Q: What surface does this antibody Fv cover on its target, a bacterial phosphoribosyl transferase domain protein?

Target: MVSRGGRPDLAGDALRDVHTPTLLIVGGRDELVLELNRQAQAAIPAVCELAVVPGATHLFEEPGTLERAATLARDWFLEHLVNRP

Starting design: VH: QVQLQQSGPELVRPGVSVKISCKGSGYTLISGPSHWVKQSHAESLEWIGVISRNGAFINYNQKFKDKATMTVDISSSTAYLELARLTSEDSAIYYCAREKGYSTWLAYWGQGTLVTVSS VL: DIVMTQTPKFLLVSAGDKVTITCKASQSINRDVTWYQQKPGQSPKLLIYYASRRHTGVPDRFTGSGYGTDFTFTISTVQAEDLAVYFCQQVFEYPFTFGGGTKVEIK

Folding the sequences together gives this model.
């Protein structure tokens, strides 16, 4: 599962039921969303990584930031489809 | 339990190049990007750059763009730093470090590789 | 490039003293500062990330605080094993620049 600039914190207690490997992608300049995703990461029991894209805001409109987010998502899917134990 | 093991010290003449290795072990299947850091003396750390685990993303500190080349071998979990056209100013300890996941902070550090450039 | 101005450069203290180290960023970096400890002959070790969060296994005498440009790292009750050089680093934007370091010695 991959989220970009999302609000996984809105799931509340349901986060404890997430058992799928999860990648949370957040822009480094997107301070409020970043803090909320750190809180959500702490609540998810499955493998959950928070990937911070330096220089990116909420919409990833800065040069190279959307491409970086897409690369992170692609690499996550390949890692968890090909190299999953 | 992630461990980073760097290659041994290098003593080289000016003008040649060296290639430093940094091999990861432990639970590294989803380990994050590798960073390289130069330490010229006890109170001087300089960030050289970052390379993703599969090499698809690279960002160099512009200061080192013409000096340093970062590569990776994903099958061996090894990152490499090549330093070109060495001068005495390149004498330093070079560290590899890895992020905890994609966090941006350097949770795992190698033991360092001393590079000495002699005349 | 974001400049991290770290002060003081040197502290000589007694065991039990409070140590305070500051880093000032040349622009706002929100909470994207990390703090490292480097003991003599060792590689750096992560202590604090995201301005105030302790890395796993780091004793609670090590704390960090700050937001924006001004950041503080504190050792509440310094111990002999805390003899080290301490570094801040911003991780807000590339290149990820370090502060100039603070050498802490115990008398």
């Amino acid at each position: 599962m991959v989220s970009r600039g999302g609000r996984p914190d809105l799931a509340g207690d349901a986060l404890r039921d997430v058992h799928t490997p999860t990648l949370l992608i957040v822009g480094g300049r997107d301070e409020l969303v970043l803090e909320l995703n750190r809180q959500a990461q702490a609540a998810i029991p499955a493998v959950c990584e928070l990937a911070v894209v330096p220089g990116a805001t909420h919409l990833f409109e800065e040069p190279g930031t959307l491409e970086r987010a897409a690369t992170l998502a692609r690499d996550w899917f390949l890692e968890h489809l090909v190299n999953r134990p | 339990q992630v461990q980073l093991q760097q290659s041994g010290p290098e003593l080289v003449r000016p003008g040649v190049s060296v290639k430093i290795s940094c091999k990861g072990s432990g639970y590294t299947l989803i380990s994050g990007p590798s960073h390289w850091v130069k330490q010229s003396h006890a109170e001087s750390l300089e960030w050289i750059g970052v390379i993703s685990r599969n090499g698809a993303f690279i960002n160099y500190n512009q200061k080192f763009k013409d000096k340093a080349t970062m590569t990776v071998d994903i099958s061996s979990s090894t990152a490499y730093l090549e330093l070109a056209r060495l001068t005495s100013e390149d004498s330093a300890i070079y560290y590899c470090a890895r992020e905890k996941g994609y966090s941006t902070w350097l949770a795992y550090w190698g033991q360092g590789t001393l590079v000495t450039v002699s005349s | 490039d974001i400049v991290m101005t770290q002060t003081p450069k040197f502290l000589l203290v007694s065991a039990g003293d409070k140590v305070t180290i500051t880093c000032k960023a040349s622009q706002s970096i929100n909470r994207d500062v990390t703090w490292y400890q480097q003991k003599p002959g060792q590689s750096p070790k992560l202590l604090i990330y995201y301005a105030s969060r302790r890395h796993t296994g780091v004793p609670d005498r090590f704390t960090g605080s700050g937001y924006g440009t001004d950041f503080t790292f504190t050792i509440s009750t310094v111990q002999a094993e805390d003899l080290a050089v301490y570094f801040c680093q911003q991780v807000f934007e590339y290149p990820f620049t370090f502060g100039g370091g603070t050498k802490v010695e115990i008398k």

A: It spans charged helices, strands around L23, A51 and V52, and loops bearing R29 and P54. Binder residues carry VH or VL, numbered sequentially along each chain; unmarked residues are the target's. All structures and outcomes are computed from modelled complexes, not measured.

Q: The starting design is the reference. Step one is VH I30V/T104G with VL E93A. VH I30 rests on E79, VH T104 on V52, and VL E93 pairs with R29. What happens?

A: The modelled interaction gets weaker, with no reliable pose. Each edit trims a contacting side chain, so any could be responsible.

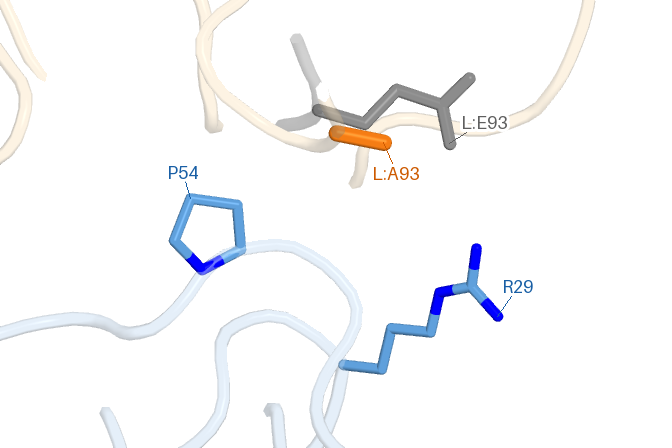
VL E93A near R29 and P54, with the old side chain gray, the new one orange and target residues blue. In every panel, a dashed line is a polar contact in that particular model; the description keeps to bonds found in a majority of the models.

Q: What about VH R53K/F57W/Y102T? VH R53 pairs with E79, VH F57 lies against R68, and VH Y102, in CDR-H3, touches L23, A51 and L72.

A: Predicted stability is about unchanged, and the reference stays. Lysine keeps the salt bridge and tryptophan the packing. Threonine loses L23 but retains a backbone hydrogen bond to V52, which may explain the tolerance.

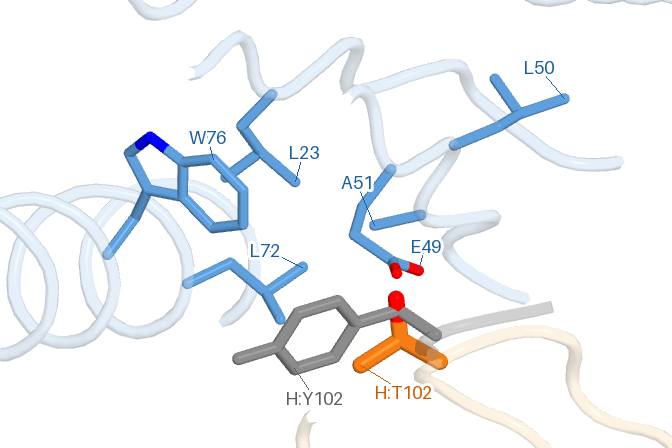
VH Y102T near L23, A51 and L72.

Q: And VH F57S with VL Y50V/F96W? The old rings touch R68, R38 and P54 respectively, and VL Y50 hydrogen-bonds to E35.

A: This is predicted to destabilize the complex, leaving the pose uncertain. Lost aromatic packing or crowding at P54 could be the cause.

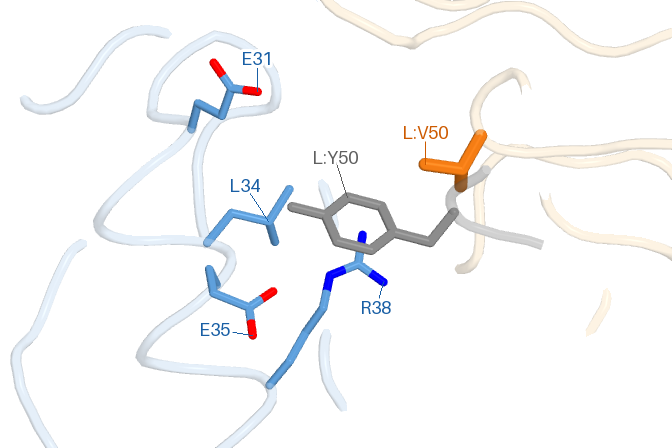
VL Y50V near E35 and R38.

Q: Next is VH N54D/T104P with VL R31D. VH N54 hydrogen-bonds to D75, VH T104 touches V52, and VL R31 pairs with E31.

A: The modelled interaction gets stronger, making this the reference. The pose shifts: VH D54 pairs with R74 and VL D31 with R38, while VH P104 only grazes the target. VH R53 trades E79 for D75, VH L29 reaches E79, and VH S52 meets T71. Hydrogen bonds from VH Y102 to V52 and VL Y50 to E35 disappear. Matching acids to target arginines plausibly helps, though no edit is isolated.

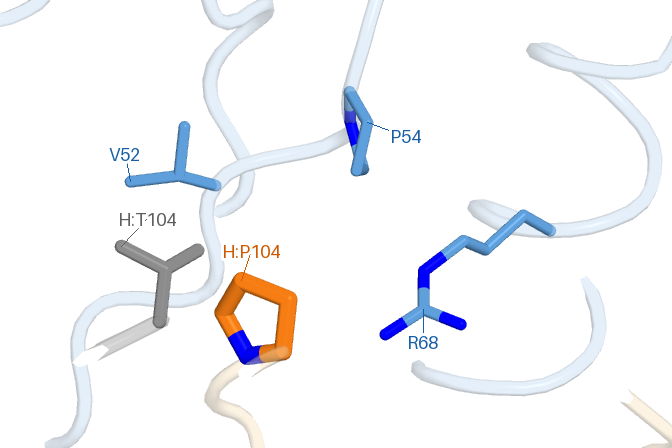
VH T104P near V52, P54 and R68.

Q: How does VH L29I/R53G/F57Y fare? VH L29 touches E79, VH R53 pairs with D75, and VH F57 covers G64, E67 and R68.

A: It is predicted to destabilize the complex. Tyrosine keeps the ring's contacts, but isoleucine and glycine make no lasting ones, suggesting the cost lies around D75 and E79.

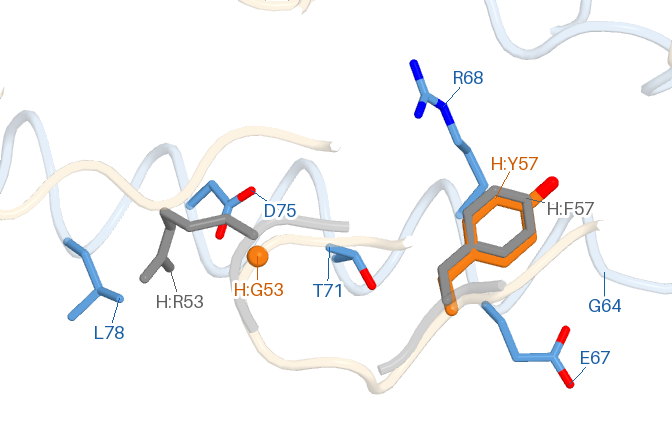
VH R53G/F57Y near E67, R68 and D75.

Q: Consider VH I30N/D54W with VL Y50D. VH I30 lies on D75 and E79, VH D54 pairs with R74, and VL Y50 now only brushes R38 and V52.

A: The modelled interaction gets much weaker, and no dependable pose emerges. Replacing the acid beside R74 with a bulky ring is one possible cause.

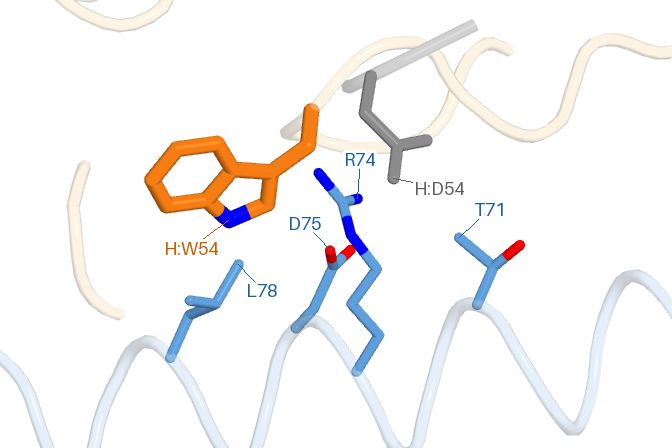
VH D54W near R74 and D75.

Q: What of VH E99H/Y102W with VL Y50H? VH E99 pairs with R68. VH Y102 nestles among L23, E49, A51, L72, D75 and W76, hydrogen-bonding to E79 and the W76 backbone. VL Y50 makes little contact.

A: A large destabilization is predicted, without a trustworthy pose. Histidine lacks the negative charge and tryptophan the hydroxyl, and either may matter.

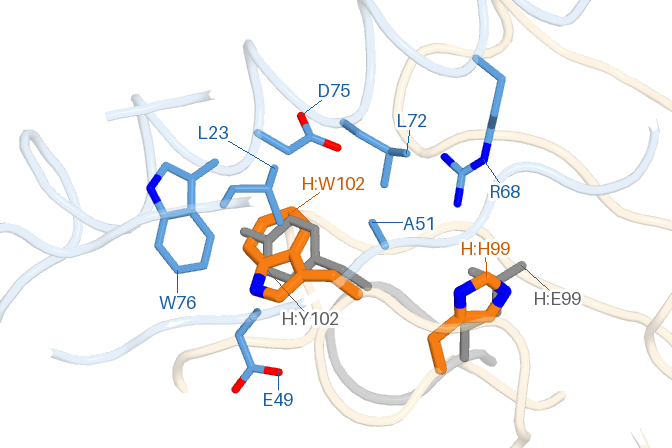
VH E99H/Y102W near R68, L72 and W76.

Q: And VH A56P/Y102P? VH A56 skims T71 and R74, while VH Y102 occupies that pocket.

A: The modelled interaction weakens. VH P56 still only skims. VH P102 keeps L23, E49 and A51 but loses the helix contacts and hydrogen bonds, and VH I30 leaves D75. This pose probably needs tyrosine's reach.

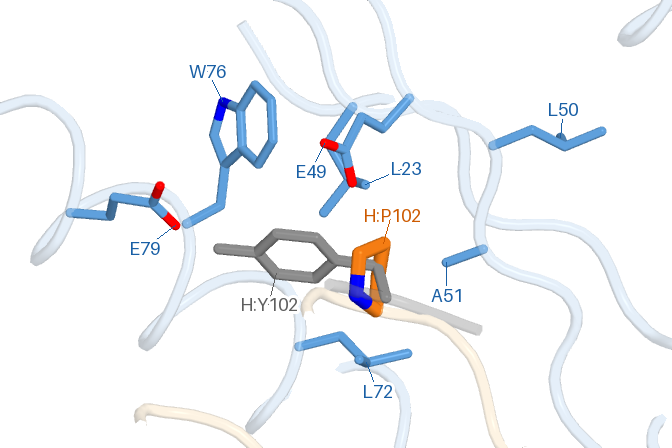
VH Y102P near L23, E49 and A51.

Q: What does VH I30K/R53K/F57K do? The first two old residues contact D75, and VH F57 covers G64, E67 and R68.

A: It is predicted to destabilize the complex greatly, and placement becomes unreliable. VH R53K was tolerated in the earlier pose, so suspicion leans toward the lost hydrophobic packing, or lysine facing R68.

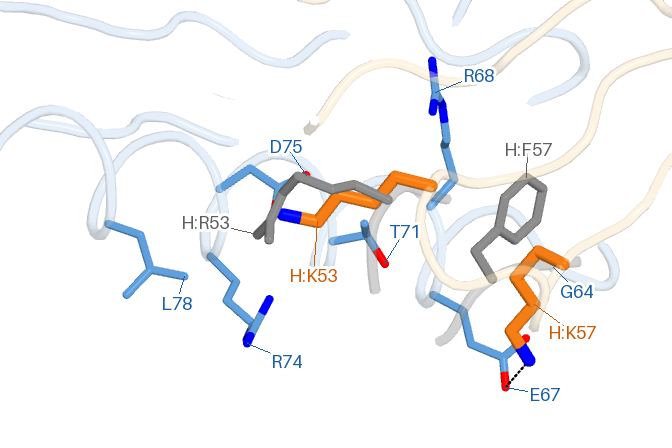
VH R53K/F57K near R68 and D75.

Q: How about VH F57E with VL Y50Q, replacing the ring on E67 and R68 and the one grazing R38?

A: The modelled interaction is far weaker, with no settled pose. Serine, lysine and glutamate at VH 57 all accompany this result, hinting that a ring matters more than charge, though other edits always come along.

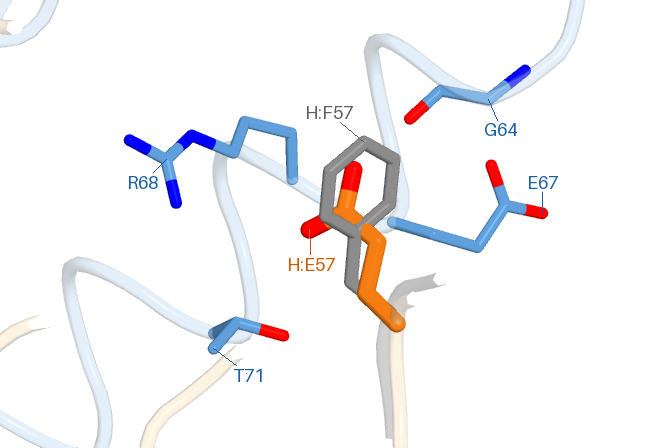
VH F57E near G64, E67 and R68.

Q: Then VH D54G/E99D, at the partners of R74 and R68?

A: The prediction is a sharp destabilization and an unresolved pose. Glycine cannot form a salt bridge, and the shorter aspartate may fall short of R68.

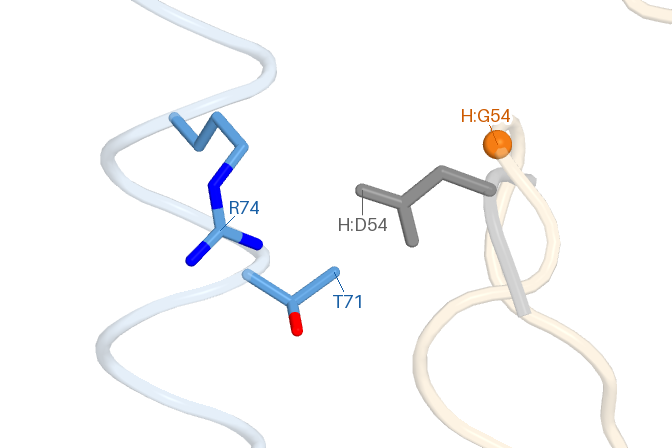
VH D54G near T71 and R74.

Q: Take VH L29Y with VL N30Y/F92D. VH L29 touches E79, and VL N30 hydrogen-bonds to E31. VL F92 rests on R29, its backbone bonded to G55.

A: The modelled interaction gets weaker and the pose doubtful. Losing the ring against R29 could contribute, but the edits cannot be separated.

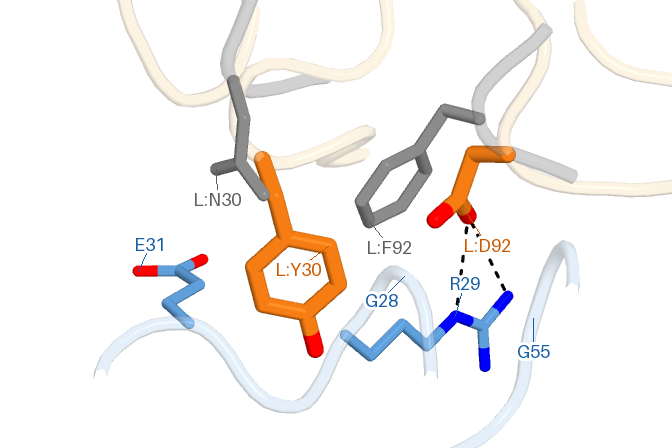
VL N30Y/F92D near R29, E31 and G55.

Q: What follows from VH L29S/P33A in CDR-H1? The leucine touches E79, and the proline barely reaches R68.

A: The pair is predicted to stabilize the complex and becomes the reference. VH S29 hydrogen-bonds to E79, while VH A33 stays marginal. VH S31 gains a hydrogen bond to D75, and both it and VH R53 pack there. Small hydroxyl groups seem to suit these acids, and removing proline may let the loop settle.

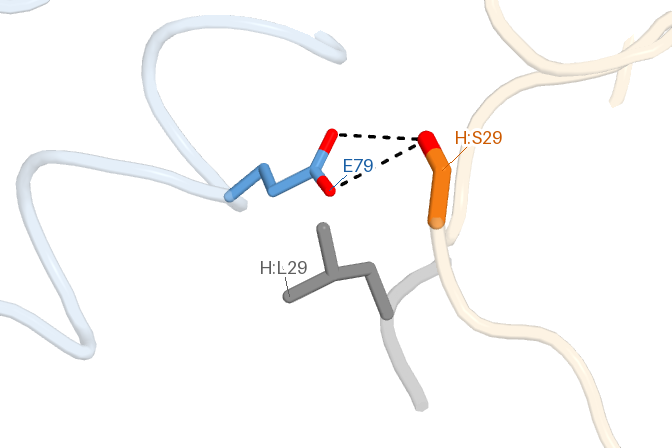
VH L29S beside E79.

Q: Now VH A33E/F57Y with VL D31R? VH A33 grazes R68, VH F57 covers G64, E67 and R68, and VL D31 pairs with R38.

A: The modelled interaction becomes much weaker. VH E33 gains a salt bridge to R68, but VH Y57 loses G64, and VL R31 only brushes E31. Losing the R38 pairing, along with the VH S31 and VH S52 contacts, probably outweighs the gains.

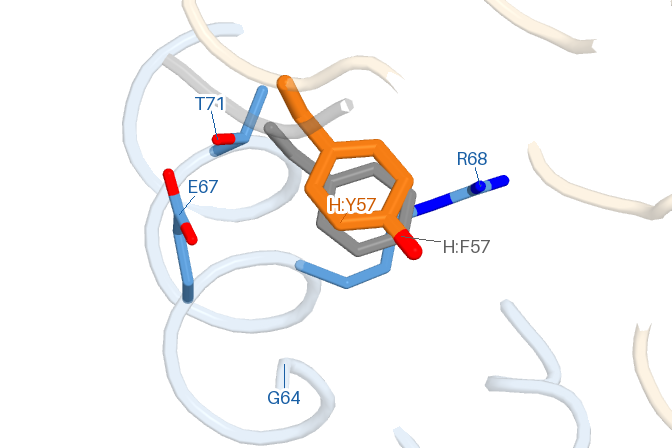
VH F57Y near G64, E67 and R68.

Q: And VH S31V/S52L? The first serine hydrogen-bonds to D75, and the second touches T71.

A: They are predicted to destabilize the complex substantially. Both replacements still pack, but the bond to D75 goes, as do the VH Y102 bonds to the D75 and W76 backbone. The added bulk may push the loops out of position.

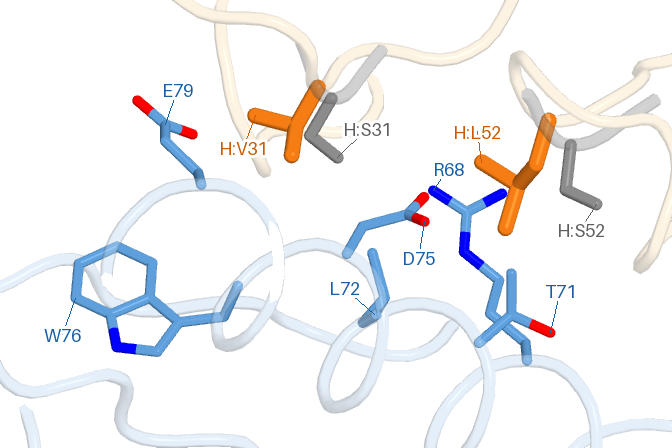
VH S31V/S52L near T71, D75 and W76.

Q: What about VH A33Y/R53D, where alanine grazes R68 and arginine pairs with D75?

A: The modelled interaction gets far weaker. VH Y33 packs on R68 and L72 and hydrogen-bonds to D75 and the L72 backbone, yet VH D53 disengages, perhaps repelled by D75. As with glutamate at VH 33, the VH S31 and VH S52 contacts vanish, suggesting that larger residues there displace their neighbours.

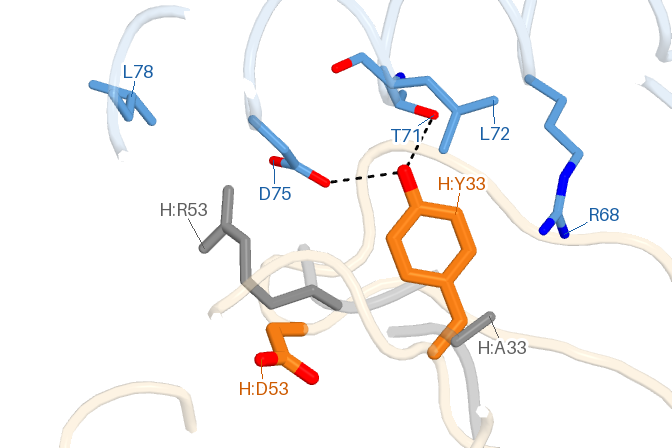
VH A33Y/R53D near R68, L72 and D75.

Q: And VL N30F/D32S in CDR-L1? VL N30 contacts E31, while VL D32 has no stable partner.

A: This is predicted to stabilize the complex and becomes the reference. VL F30 lies against both R29 and E31, and VL S32 makes no lasting contact. Broader packing may help, although tyrosine at VL 30 belonged to an unfavorable combination. Removing the aspartate could also contribute.

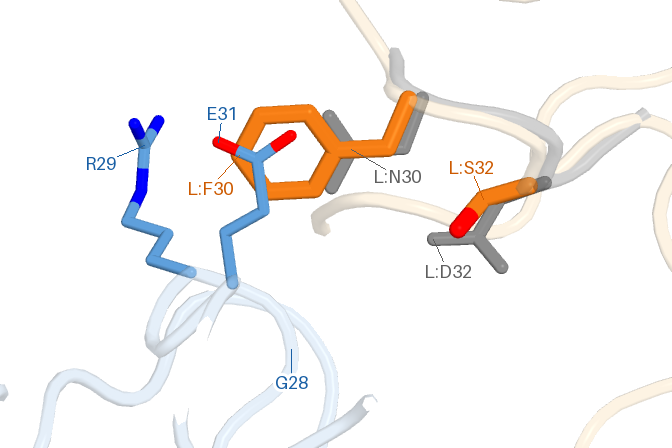
VL N30F/D32S near G28, R29 and E31.

Q: Which design is best overall?

A: That one, carrying VH L29S/P33A/N54D/T104P and VL N30F/R31D/D32S. Its modelled interaction is far stronger than the start's, with moderate confidence in the interface.

Final design: VH: QVQLQQSGPELVRPGVSVKISCKGSGYTSISGASHWVKQSHAESLEWIGVISRDGAFINYNQKFKDKATMTVDISSSTAYLELARLTSEDSAIYYCAREKGYSPWLAYWGQGTLVTVSS VL: DIVMTQTPKFLLVSAGDKVTITCKASQSIFDSVTWYQQKPGQSPKLLIYYASRRHTGVPDRFTGSGYGTDFTFTISTVQAEDLAVYFCQQVFEYPFTFGGGTKVEIK

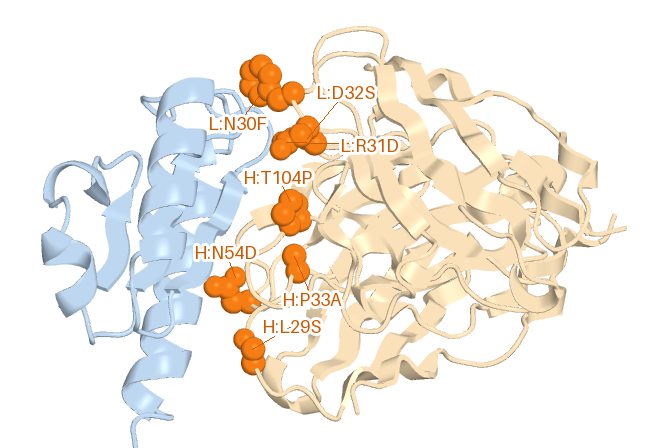
The final complex, with the target pale blue, the binder pale orange and side chains differing from the start as orange spheres.

Q: What does this target want from a binder?

A: The predictions favor matched charges: acids at VH 54, VH 99, VL 31 and VL 93 for R74, R68, R38 and R29, and arginine at VH 53 for D75. They favor tyrosine at VH 102, reaching between strands and helix, and serines at VH 29 and VH 31 for E79 and D75. Rings suit VH 57 against R68, VL 30 and VL 92 against R29, and VL 94 and VL 96 against P54.

Since edits come in groups, individual preferences remain inferences. The models argue against removing those charge pairs, stripping the rings, or enlarging VH 31, VH 33 and VH 52, where added bulk appears to cost neighbouring contacts.